# Editing a minibinder against CheD

The target is the probable chemoreceptor glutamine deamidase CheD from a Candidatus Bathyarchaeota archaeon.

Target sequence: MADAKIENKSLWLVTNVGSCIALCMYDKFNRCGGMAHIMLPKSNGNGARVLPYKYADTAVPALANAIRKMGNGKSFLIAKIAGGASMFSDIKCHLIKIGQKNIETVKEALSANNIPLVAEDVGGNHGRKIAFNVTTGTVIVRSLNGVEKKL

Starting binder: DEFVEIARELAKRFNDERGKELIRRAYRRAGDDPESRKRAALELVAEFEDYYVELRQELEEKNQ

Predicted complex (target, then binder):
């Protein structure tokens, strides 16, 4: 959680998300990528310097830069996202809406960094398991309701 | 205090050792200021969401 992994060899990265966002970013030219597990929408100071992947607004440029550094030439980055659910909506707390704020902020950050969002599976009331193949760009999402999707 | 209310509700639903540890860690992260307590609450919810997904997958694997 609040971390990322970037790889250039055949590997499946996996994570679980409820209100968090799994940001899967893939370099189509160099066939490498990374996944960030984003917990909160916006950074507010020193926390982002230590944990840049924890926040949607800092995680997007940080992941993009790390993938570009791994490549050996011109990059063409795309993104796929999943998560942003509200799993415990019956708890009386306004903080439970954080999943939607995460979705909005990740999309804003991708747009601001000129990274195409080519697929998504976001929102709802159920958690998700995410698997991302860093060399093919394949993302598989399994929802707790039993539905499996290829993004 | 929303942090305490959320922690109490999650403790009712997750009364195992992993759940108790997540709650103890959240109390250690929470300061006295409202923003720190809000962040601790959000992180605690995210941690329990992830834990719930893990438990549900383990149940599905046992039923295969």

Every structure and binding effect here is a computed estimate, not a laboratory measurement.

1. The first variant makes L10->F in the binder's first helix and V45->I in its third, and predicted affinity increases. F10 keeps the leucine's contacts with target F88 and I91, while I45 adds target L95 to the valine's contact with I96. Both larger side chains may fill this hydrophobic patch more fully, though their effects can't be separated. This becomes the parent sequence, the best design so far and the base for further edits.

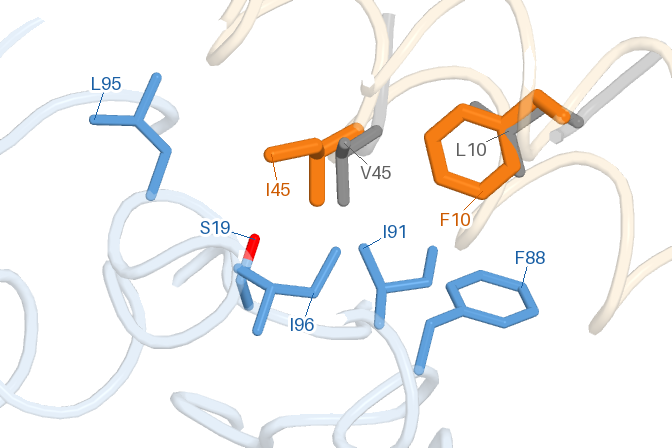
L10->F and V45->I near target F88, I91, L95 and I96, with old side chains gray, new ones orange and target residues blue. Throughout, dashed lines are the polar contacts of just the one model drawn; a bond that most other predictions lack is treated as absent in the text.

2. With R39->F and Y52->W, both in the third helix, predicted affinity decreases. F39 keeps the arginine's contact with target L40 and adds N44. W52 stays on target M87 and F88 but loses L144. Binder residues E49 and D50 also gain hydrogen bonds to the target, so the contacts give no clear reason for the decline. Both edits are dropped.

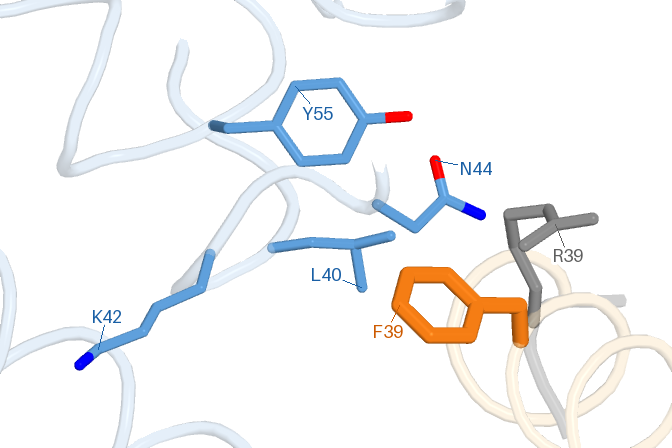
R39->F beside target L40, K42, N44 and Y55.

3. Predicted affinity decreases with I6->F and I45->M. In the first helix, F6 extends the isoleucine's contact with target C93 to I91 and L95. M45, however, only grazes L95, I96 and their neighbors, where I45 sat firmly. A flexible methionine may fill this spot less well than a branched isoleucine, although F6 could share the blame. The parent sequence stays.

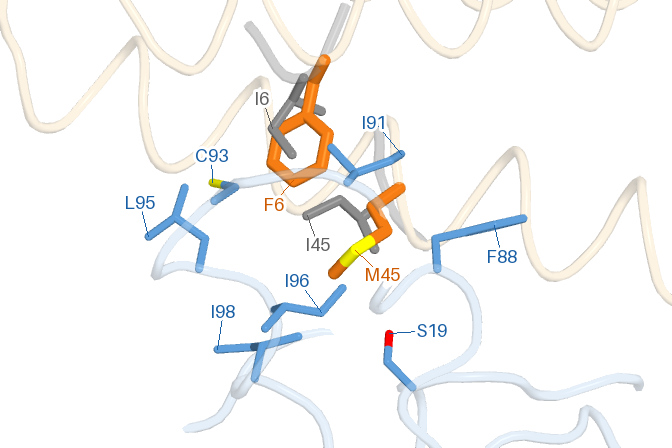
I6->F and I45->M among target F88, I91, C93, L95 and I96.

4. E43->I and Q57->T, both in the third helix, leave predicted affinity about the same. I43 still touches target M39 and K54 but cannot keep the glutamate's salt bridge to K54. T57 rests on target K129, which the glutamine only brushed, and binder E60 and E61 gain salt bridges to target R142 and K129. Gains and losses may cancel, and the variant is not kept.

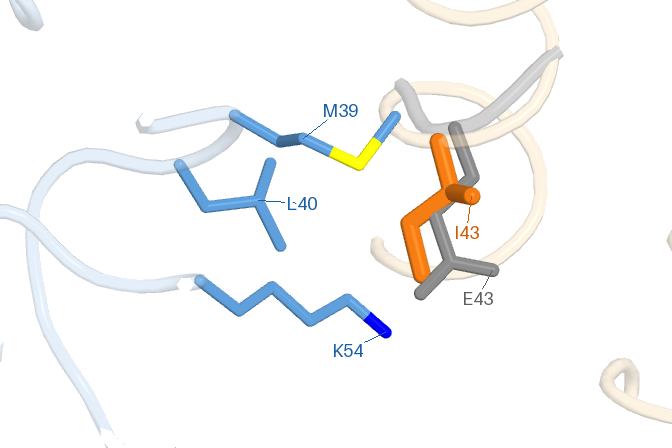
E43->I next to target M39, L40 and K54.

5. The next variant pairs E43->I with Q57->F, and predicted affinity increases. I43 again gives up the salt bridge, while F57 lies against target K129, R142 and L144. This variant differs from the previous one only at position 57, so the advantage over it belongs to phenylalanine. The ring probably covers the leucine and the nonpolar stems of the lysine and arginine better than a small threonine can. Both edits enter the parent sequence.

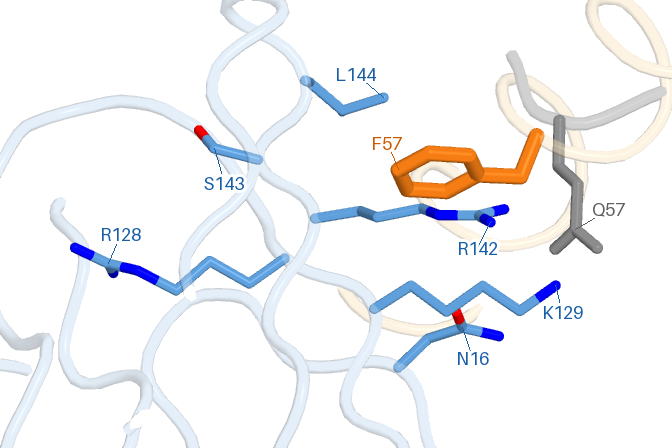
Q57->F with target R128, K129, R142 and L144.

6. Combining R39->Q with V53->Q decreases predicted affinity sharply. Q39 makes only glancing contacts where the arginine leaned on target L40. V53 was nestled among target N16, M87, G127 and L144; glutamine loses N16 and L144 and forms a hydrogen bond to the backbone of R128. That bond may be poor compensation for putting a longer, polar side chain in a snug site. Neither edit is kept.

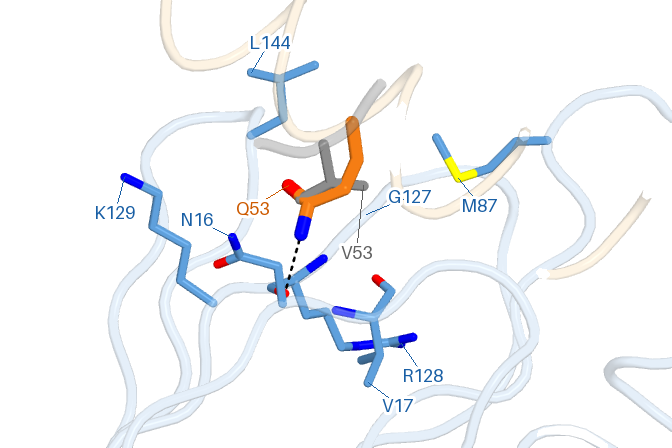
V53->Q among target N16, M87, G127, R128 and L144.

7. Predicted affinity increases with F14->L, in the loop after the first helix, and E49->M, in the third helix. L14 gives up the phenylalanine's contact with target F88. M49 loses the glutamate's hydrogen bonds to target S19, but keeps its packing against G18, S19, M87 and F88 and adds I96. Burying a charge is costly, so methionine plausibly suits this largely nonpolar site better, though neither edit is tested alone. Both are carried forward.

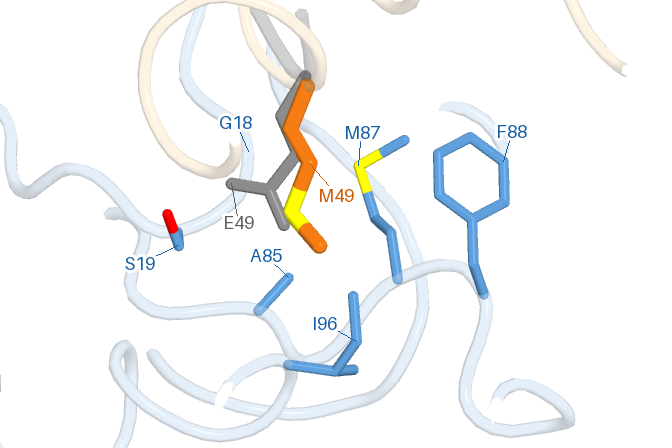
E49->M with target G18, S19, M87, F88 and I96.

8. F10->A and L42->N together decrease predicted affinity. Alanine has no stable contact with the target, whereas F10 reached F88, I91 and I96. In the third helix, N42 only skims target L95 and I98, which the leucine pressed against. Both edits remove nonpolar surface from the same broad patch, the likely cause of the loss, and both are discarded.

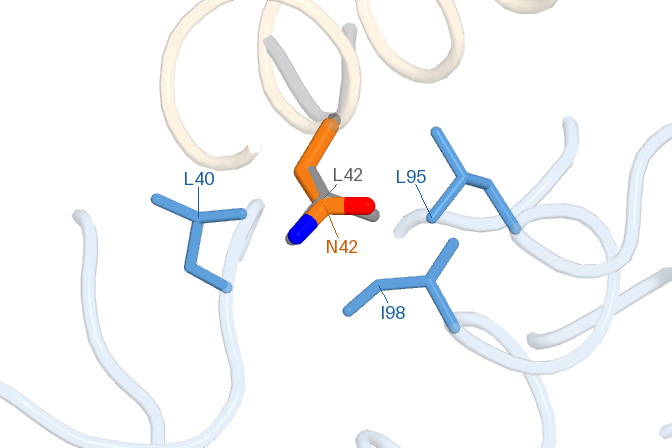
L42->N beside target L40, L95 and I98.

9. A large decrease in predicted affinity follows A46->L and E60->Q in the third helix. L46 adds target L40 to the alanine's contact with M39, and Q60 trades a salt bridge with target R142 for a hydrogen bond to the backbone of L144. The binder also shifts, pulling its E2 and I6 off target C93. Leucine may be too bulky to let the helix settle in place. The parent sequence is unchanged.

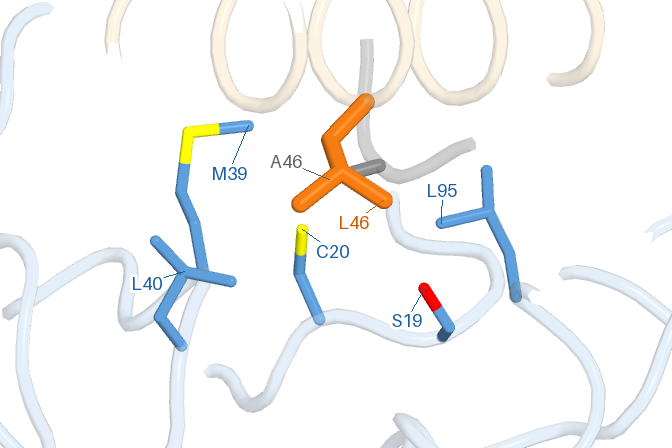
A46->L near target S19, C20, M39 and L40.

10. This variant carries E2->F, at the start of the first helix, and V53->Q. Predicted affinity decreases steeply. F2 touches target I96 instead of C93 and L95, and the glutamate's hydrogen bond to H94 is gone. Binder F10 slips off target F88 and I96, while Q53 again loses N16 and L144. Two large losses now share V53->Q, which casts suspicion on it without isolating it. The edits are dropped.

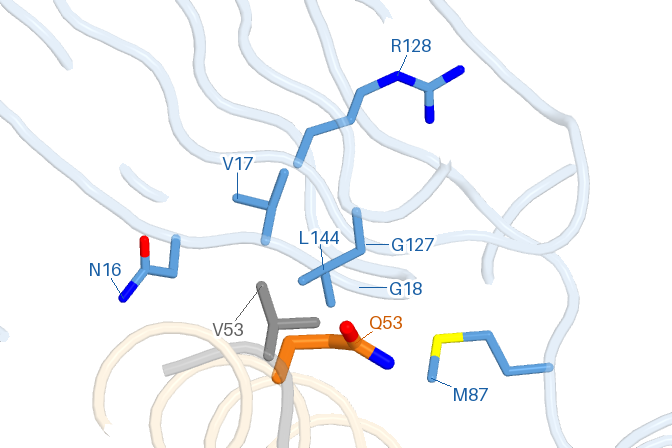
V53->Q with target N16, M87, G127 and L144.

11. With A46->Y and F57->V, predicted affinity decreases greatly. The binder can no longer be placed reliably on the target, so there are no new contacts to interpret. In the parent sequence, which stays, A46 sits against target M39 and F57 spans target R128, K129, R142 and L144. Crowding at the first site and lost coverage at the second are both plausible.

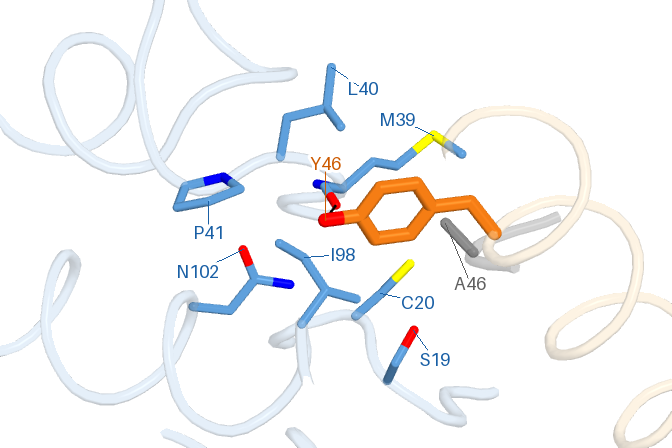
A46->Y with target S19, C20, M39 and L40.

12. Predicted affinity hardly moves with I6->V and E9->N in the first helix. V6 touches target C93 just as isoleucine did, and N9 takes over the glutamate's contact with target I91. These contacts seem to tolerate a slightly shorter side chain and, at position 9, the loss of a charge. The variant is not adopted.

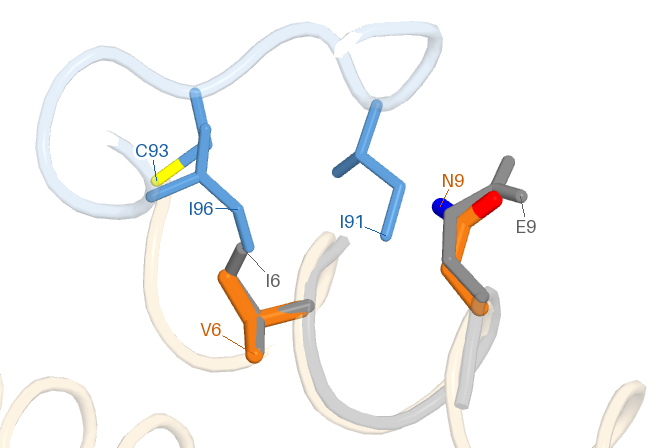
I6->V and E9->N beside target I91, C93 and I96.

13. E60->H and E61->K, near the end of the third helix, leave predicted affinity essentially unchanged. The glutamates formed salt bridges with target R142 and K129, and neither replacement makes a lasting contact. Charge pairs at the rim of an interface compete with water, which may be why these are worth so little. The result also suggests that the lost bridge was not the main problem in variant 9. The parent sequence keeps its glutamates.

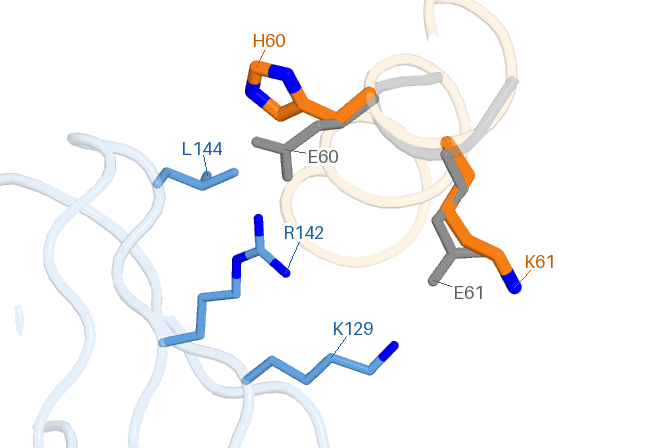
E60->H and E61->K near target K129, R142 and L144.

14. A46->M and D50->V, a turn apart in the third helix, decrease predicted affinity by a wide margin. M46 reaches beyond target M39 to S19, C20 and I98. V50 touches target H37 but cannot make the aspartate's hydrogen bonds to H37 and the G18 backbone. Losing those bonds, crowding position 46, or both could outweigh the added packing. Neither edit is retained.

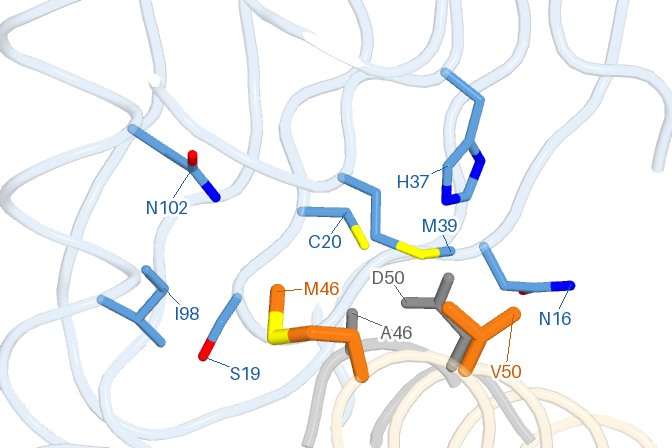
A46->M and D50->V among target S19, C20, H37, M39 and I98.

15. Predicted affinity decreases heavily with E2->M and F57->H. M2 merely brushes target H94, losing the glutamate's hydrogen bond and its packing on C93 and L95. The smaller, more polar H57 keeps target K129 and L144 but loses R128 and R142. Binder I6 and F10 also lose contacts, so the interface seems to loosen at both ends. The parent sequence stands.

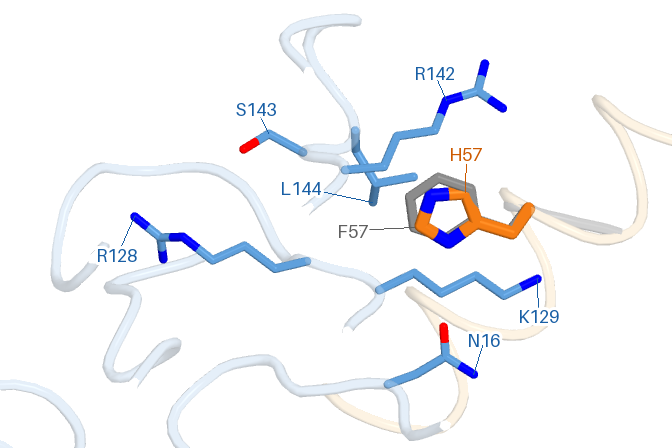
F57->H with target R128, K129, R142 and L144.

16. For E47->D and E54->P in the third helix, predicted affinity decreases. D47 grazes target M39 much as the glutamate did, and P54 turns a faint contact with target N16 into a firmer one. The contacts explain little here. Proline lacks the backbone hydrogen that a helix needs, and aspartate is a weaker helix former than glutamate, so the cost may lie in the binder's own structure. Both edits are dropped.

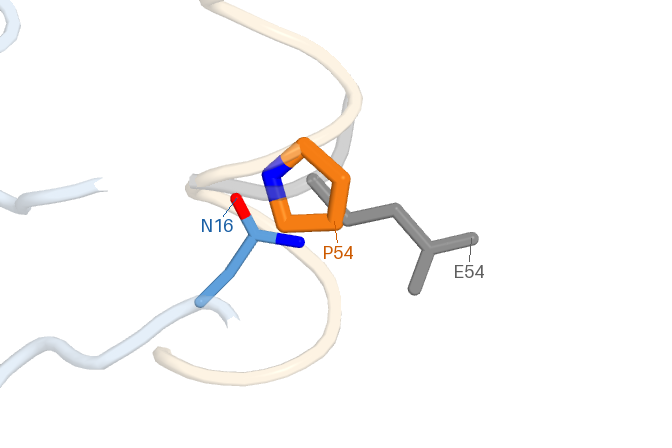
E54->P next to target N16.

The best design overall is variant 7, which carries L10->F, F14->L, E43->I, V45->I, E49->M and Q57->F. Its predicted affinity is far higher than the starting binder's, and its interface is modelled with confidence.

Final binder: DEFVEIAREFAKRLNDERGKELIRRAYRRAGDDPESRKRAALILIAEFMDYYVELRFELEEKNQ

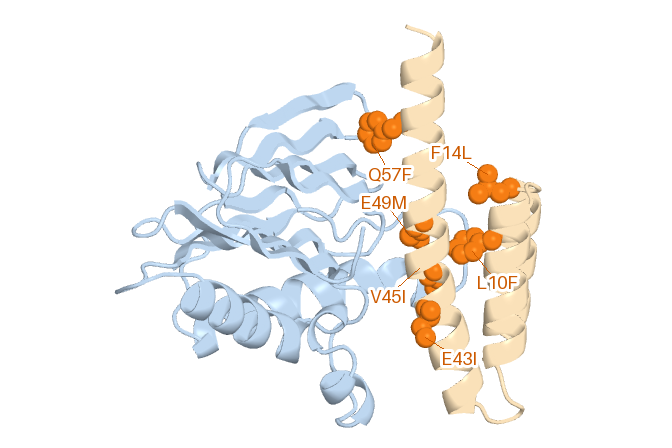
The final complex, with the target pale blue, the binder pale orange and side chains that differ from the start as orange spheres.

## What this target wants from a binder

The predictions favor nonpolar coverage of the target's M87, F88, I91, L95, I96 and I98. The binder supplies it with an aromatic ring at 10, leucine at 42, isoleucine at 45 and methionine at 49, supported by F48 and Y52. Further along, they favor a compact valine at 53, between target M87 and L144, and phenylalanine at 57, across target K129, R142 and L144. Since edits come in pairs, the preference for phenylalanine over threonine at 57 is the most directly supported.

The best-ranked designs also keep alanine at 46, facing target M39, and two polar anchors: D50 for target H37 and the G18 backbone, and E2 for target H94. The salt bridges from binder positions 43, 60 and 61 appear dispensable, and positions 6 and 9 tolerate modest trimming.

The predictions argue against bulk at 46, glutamine at 53, small or polar replacements at 10, 42 and 57, nonpolar replacements at 2 and 50, and proline within the third helix.